Q: The target is a PIN domain-containing protein from Cyanophyceae: MITDKVVIDSSVAIKWFIAQDYSLEANKILDAYQSQEITLIAPDLIYAEIGNIVWKIQRFQGLTNQDAEMIIDLFQQIQLKIFPADELLKDAYQFAVNYQRTVYDSLYLALSIRENCKFITADAKLYNAIYPKIQNIQLIKDWI

The starting binder is a nanobody, numbered sequentially along its chain: EVQLVESGGGLVQAGGSLRLSCVASGIILADSTNAWYRQPPGNERDWVATILGSYKEYADSVKGRFTVSRDNAKNTLYLQMNSLEPEDTATYYCWDHWYKIWGQGTLVTVSS

The predicted pose of the binder on its target:
């Protein structure tokens, strides 16, 4: 059986390691992936984004080096299906121009459209800028 | 057997303080991310505070009034709640984020 594909971004993935608002919903998505109910996909950019989030927390908010390394190691063990950014670049650039969003954010949008699946995000500013013009995007708080 | 057991809840007047404790057995809290959640009557569980090593994060509604801490020797998570308001009335739950384990909860009632 082909499982449903879901694009996730770093705003969702960080919640697997640091409890925050909507971490319980983010955990449900991870559980669905681990039970093979869905396939999680993302652009390769997600690794750099997680790294930068963890680095900022370590630098400015008191995360120890040991805990930062543990989060990075655990994220790498979650073997998401990864798509190279260069394969997405032309579509992402056009979305960035059309919707006045960064190319970084637009990589996730481009992937979700290419793969005909939902893009789940915890970034309400991104969601509000795009929905309902692009209906593939969904807020994590609305995941069931 | 793995357990998280909360204690320290009760009835307190607005403006008062309360300290919650969560004692863990079967896991080591220091190896994980720990958090406090609360469930107001008739509502869903809301995130309150997180501790991971020396890193601490708070929901906006409790920032400056609540302090999360951990005593690794006692394998115990704490929540110090100051300047309590009636809106803080809820069942408070201890959560271990890595092992995905809840405690049974402790009720805090703040009277006006």
């Amino acid at each position: 059986m082909i499982t449903d594909k879901v694009v996730i971004d770093s705003s969702v993935a960080i919640k697997w390691f640091i409890a925050q608002d909507y971490s319980l919903e983010a955990n449900k998505i991870l559980d669905a992936y681990q039970s093979q109910e869905i396939t999680l996909i993302a652009p390769d950019l997600i690794y750099a984004e997680i790294g930068n989030i963890v680095w900022k927390i370590q630098r400015f908010q008191g995360l120890t080096n040991q805990d930062a390394e543990m989060i990075i190691d655990l994220f790498q063990q979650i073997q998401l299906k990864i798509f190279p950014a260069d394969e997405l670049l032309k579509d992402a650039y056009q979305f960035a121009v059309n919707y006045q969003r960064t190319v970084y954010d637009s990589l996730y949008l481009a992937l979700s459209i290419r793969e005909n699946c939902k893009f789940i995000t915890a970034d309400a500013k991104l969601y509000n800028a795009i929905y309902p013009k692009i209906q593939n995007i969904q807020l994590i708080k609305d995941w069931i | 057997e793995v357990q998280l057991v909360e204690s320290g809840g009760g009835l307190v007047q607005a403006g008062g303080s309360l300290r919650l404790s969560c004692v863990a057995s079967g896991i080591i809290l220091a190896d994980s991310t720990n958090a406090w959640y609360r469930q107001p009557p008739g509502n869903e569980r809301d995130w309150v505070a997180t501790i991971l090593g020396s890193y601490k994060e708070y929901a906006d509604s409790v920032k400056g009034r609540f302090t999360v801490s951990r005593d690794n020797a006692k394998n115990t998570l704490y929540l110090q709640m100051n300047s309590l308001e009636p809106e803080d009335t809820a069942t408070y739950y201890c959560w271990d984020h890595w092992y995905k384990i809840w405690g049974q909860g402790t009720l805090v009632t703040v009277s006006s």

How does it sit?

A: Binder residues T33, W47, T50 and H97 hydrogen-bond to the target's backbone along K15 to A19. CDR2 rests against the target's I57 to D67 region, and CDR3 reaches its M70, L74 and D31. Framework residues Y37 and W102 cover target L24. All structures and binding changes here are computed, not measured.

Q: Does the binder replacement K100->E improve affinity?

A: No, predicted affinity drops sharply. K100 in CDR3 forms a salt bridge with target D31, and the mutant has no reliable pose. Glutamate probably turns that attraction into repulsion.

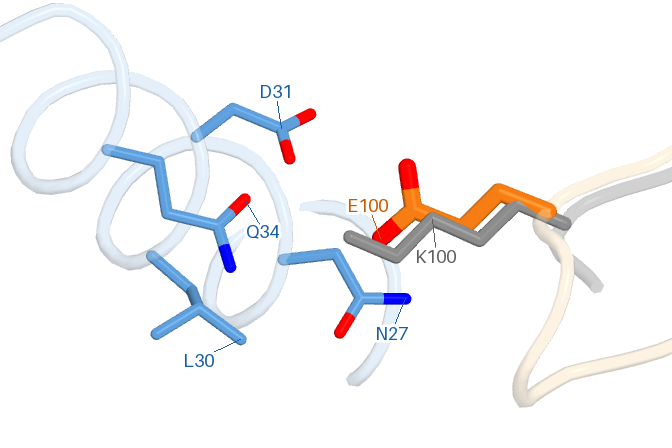
K100->E near target N27, L30 and D31, with the old side chain gray, the new one orange and target residues blue. Dashes in these pictures mark polar contacts in a single prediction; the text counts only contacts that most of the models share.

Q: Claim: G53->L with K100->R binds better than the parent sequence. Agree or disagree?

A: Disagree; it is predicted to bind far worse. G53 in CDR2 only grazes target D67, while K100 pairs with D31. The mutant cannot be placed with confidence, and this pair alone cannot show which replacement is responsible.

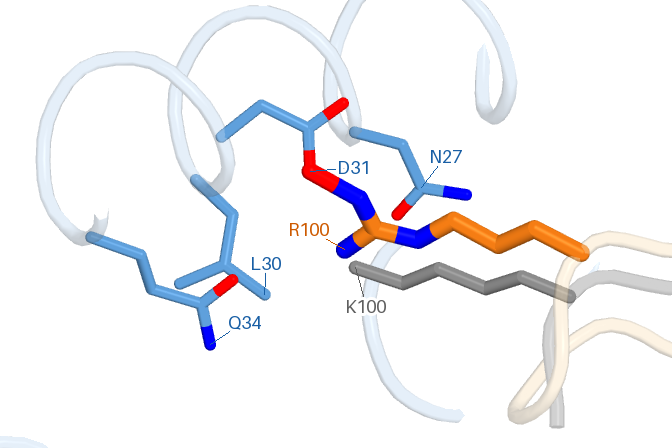
K100->R near target N27, L30 and D31.

Q: Y55->R: good idea or bad idea?

A: Bad idea; modelled binding falls steeply. The CDR2 tyrosine lies against target I57, Q61 and L63, and no dependable arrangement emerges with arginine. A charged tip may suit this largely nonpolar patch poorly.

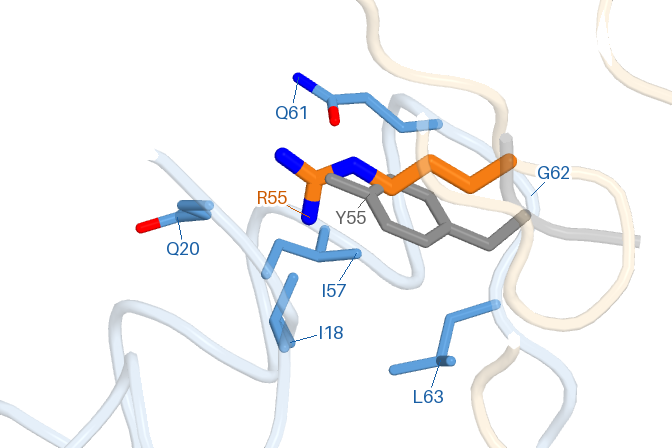
Y55->R beside target I57, Q61 and L63.

Q: Does T50->L with G53->N improve affinity?

A: No, expected affinity is much lower. T50 in CDR2 hydrogen-bonds to the backbone of target A19, which leucine's side chain cannot do, and asparagine adds bulk near D67. The pose becomes uncertain, and either replacement could be the cause.

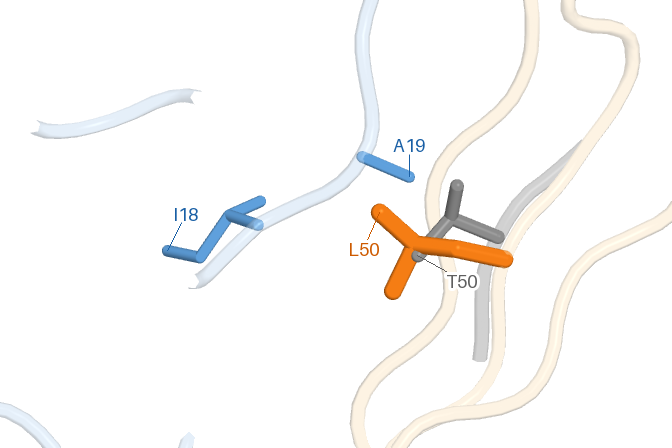
T50->L beside target I18 and A19.

Q: Claim: A35->S beats the parent sequence. Agree?

A: Disagree; the prediction is far worse. A35 in CDR1 just brushes target A19, and the mutant lacks a trustworthy pose. So faint a contact does not explain the loss.

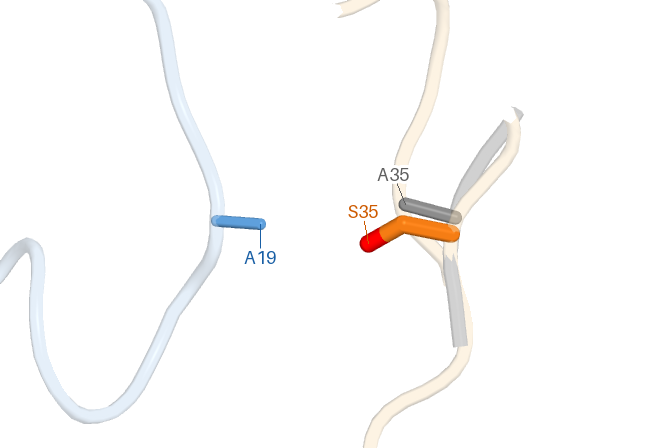
A35->S beside target A19.

Q: W98->E: good or bad for binding?

A: Bad; computed binding drops heavily. W98 in CDR3 rests on target M70 and L74, and the glutamate mutant finds no convincing fit. Trading a broad ring for a charge probably forfeits hydrophobic contact.

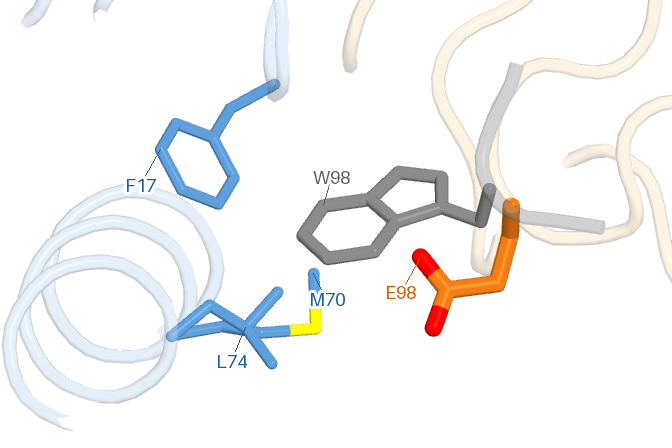
W98->E near target F17, M70 and L74.

Q: Does L52->F with Y55->L raise affinity?

A: No, predicted affinity falls a long way. In CDR2, L52 contacts target L63 and D67, and Y55 covers I57, Q61 and L63. The mutant's placement is unresolved. Both new residues are hydrophobic, so shape may matter, but their effects cannot be separated.

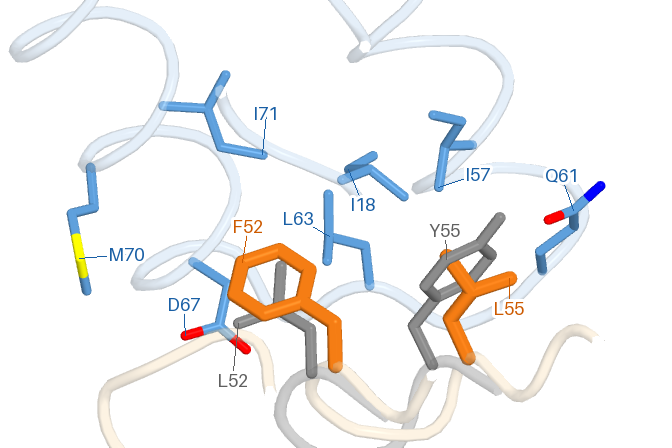
L52->F and Y55->L near target I57, Q61, L63 and D67.

Q: Claim: G53->Y is the better binder. Agree?

A: Disagree; it is modelled as much weaker. Glycine barely reaches target D67, and tyrosine leaves the docking uncertain. The loop may need glycine's small size or backbone freedom.

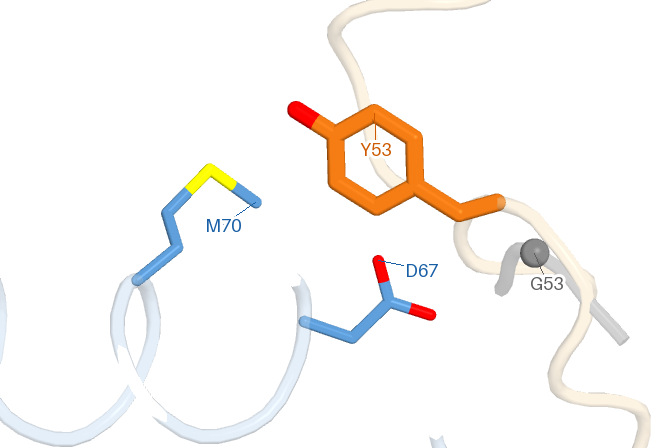
G53->Y near target D67 and M70.

Q: K100->R alone: good idea or bad?

A: Good idea; predicted affinity rises, and this mutant becomes the parent sequence. Arginine keeps the salt bridge to target D31 and also lies against N27, plausibly helped by its broad, flat tip. This points to G53->L as the trouble in the earlier pair.

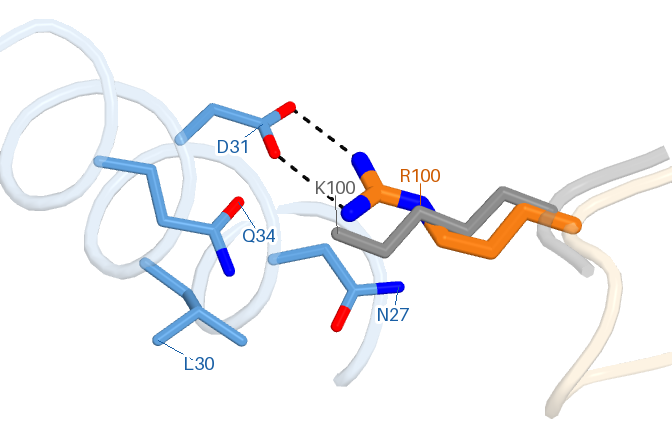
K100->R beside target N27 and D31.

Q: Does Y55->S improve on the new parent sequence?

A: No, expected affinity drops sharply. Tyrosine now leans on target I57 and Q61, while serine yields no credible pose. A hydroxyl without the ring apparently cannot stand in for it.

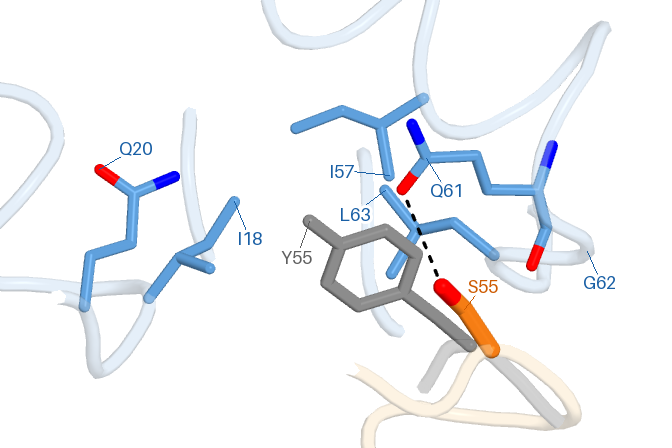
Y55->S near target I57, Q61 and L63.

Q: Claim: T33->S binds better. Agree?

A: Agree, it is predicted to bind far better, and it is carried forward. In CDR1, threonine hydrogen-bonds to the backbone of target F17 and presses on I18; serine only skims F17, I18 and A19. Elsewhere, binder W98 gains contact with target I71, and binder S54 trades a hydrogen bond to G62 for close contact. Removing a methyl may let the surfaces settle, though the contacts do not clearly explain so large a gain.

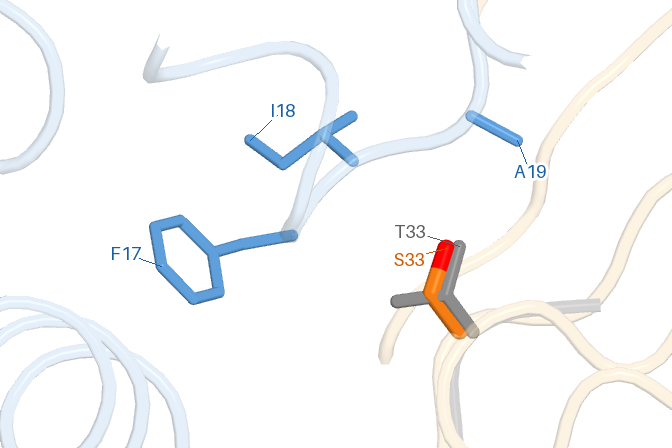
T33->S beside target F17, I18 and A19.

Q: R100->N: good idea or bad?

A: Bad idea; computed binding falls greatly. Asparagine loses the bridge to target D31 and hardly reaches N27. Binder E57 also lets go of target Q20, and new contacts with A19 do not compensate. Position 100 seems to need a long, positive side chain.

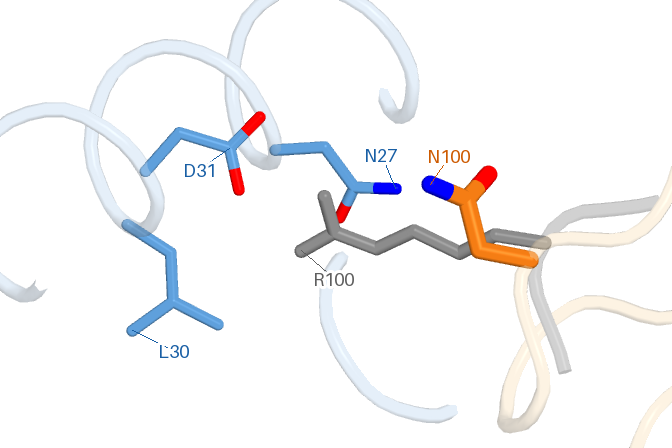
R100->N near target N27, L30 and D31.

Q: Does I28->T with Y99->R improve affinity?

A: Yes, predicted affinity improves, and both join the parent sequence. Neither position 28 in CDR1 nor 99 in CDR3 touches the target consistently, before or after. The contacts offer no explanation, and neither replacement can take the credit alone.

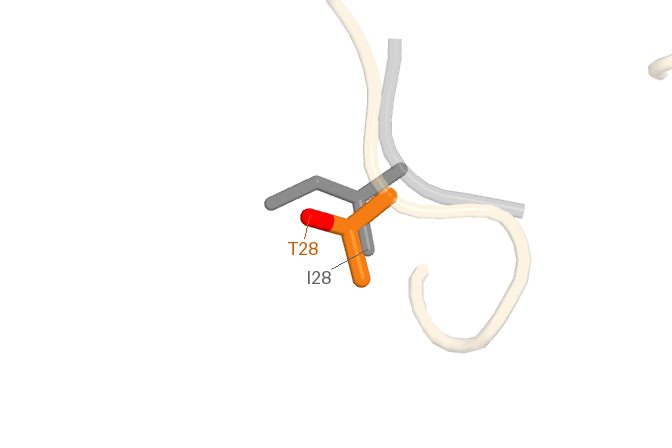
I28->T, with no target residue close enough to be drawn.

Q: Claim: A35->F with H97->Y outdoes the parent sequence. Agree?

A: Disagree; it is expected to bind far worse. F35 presses on target A19. In CDR3, Y97 contacts W16, F17, L30 and L74 but loses histidine's hydrogen bonds to the K15 and W16 backbone. The binder shifts, and its W47 and T50 lose their bonds to A19, while Y37 gains bonds to target S23 and N27. Added bulk at either position may push it off its backbone anchors.

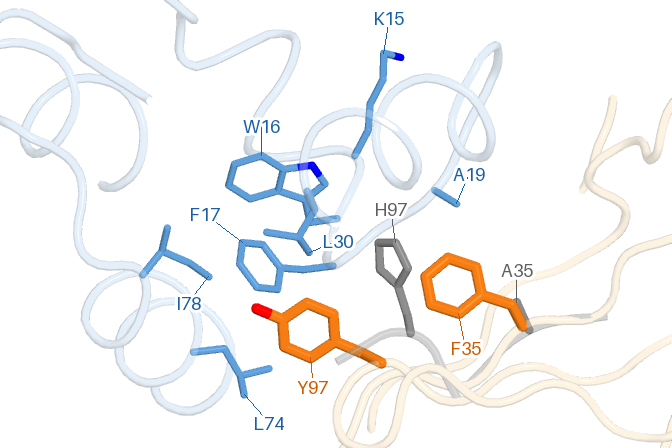
A35->F and H97->Y near target K15, W16, F17 and A19, with the old binder laid onto the new pose.

Q: W95->F: good or bad?

A: Bad; modelled binding drops. W95 in CDR3 now lightly touches target A19, L24 and N27, whereas phenylalanine grazes only N27. Binder S54 also loses its backbone bond to target G62, although H97 gains a bond to A19. The larger ring may fill this space better.

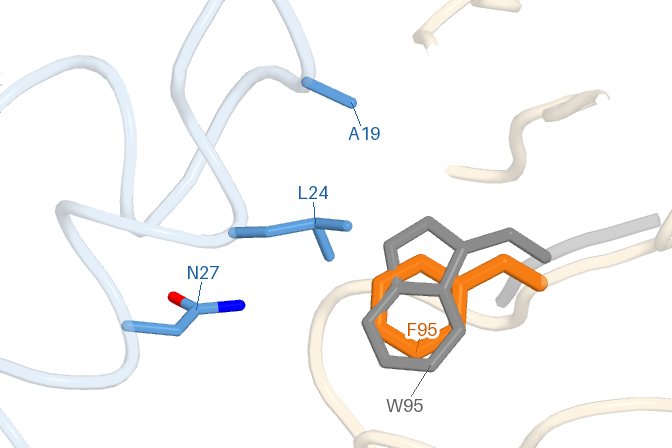
W95->F near target A19, L24 and N27.

Q: Does S54->D improve affinity?

A: No, predicted affinity is about steady, so serine stays. Both residues rest on target G62 and bond to it backbone to backbone, which probably makes this CDR2 side chain less important. Binder E44 is no longer near the like-charged target E25, with no evident benefit.

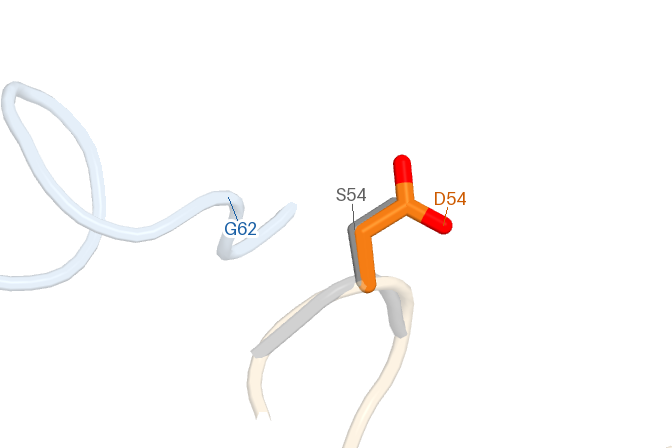
S54->D beside target G62.

Q: Claim: Y55->N is a better binder than the parent sequence. Agree?

A: Disagree; it is predicted to bind worse. Asparagine still contacts target I57 and Q61 and adds backbone hydrogen bonds to Q61 and G62. Binder S33 and T50 gain contacts with target A19, but L52 leaves target D67 and E57 leaves Q20. Tyrosine's ring may be what best seats this loop.

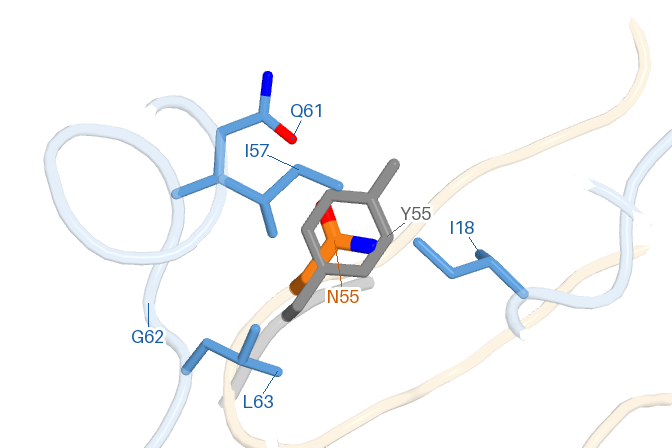
Y55->N beside target I57, Q61 and G62.

Q: Which design comes out best overall?

A: The one carrying I28->T, T33->S, Y99->R and K100->R. It is predicted to bind far better than the start, with a confidently modelled interface.

Its sequence is: EVQLVESGGGLVQAGGSLRLSCVASGITLADSSNAWYRQPPGNERDWVATILGSYKEYADSVKGRFTVSRDNAKNTLYLQMNSLEPEDTATYYCWDHWRRIWGQGTLVTVSS

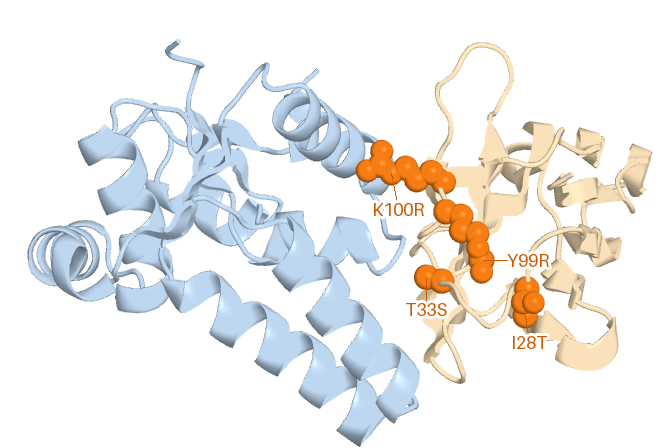
The whole final complex, with the target pale blue, the binder pale orange and side chains that differ from the start as orange spheres.

Q: What does this target want from a binder?

A: The predictions favor hydrogen bonds to the target's K15 to A19 backbone, supplied by binder W47, T50, H97 and W98. They favor tryptophan at 98 over target F17, M70, I71 and L74, and tyrosine at 55 against I57 and Q61. Position 100 needs a positive side chain for target D31, with arginine preferred to lysine.

Around these, binder Y37 and W102 cover target L24, L52 meets L63 and D67, and E57 bonds to Q20. Small residues are favored at 33, 35 and 53, namely serine, alanine and glycine, while tryptophan beats phenylalanine at 95. Position 54 accepts serine or aspartate, and T28 with R99 helps as a pair for unclear reasons.

The predictions argue against a neutral or acidic residue at 100, an acid at 98, replacing Y55, adding a side chain at 53, and enlarging 35 and 97 together.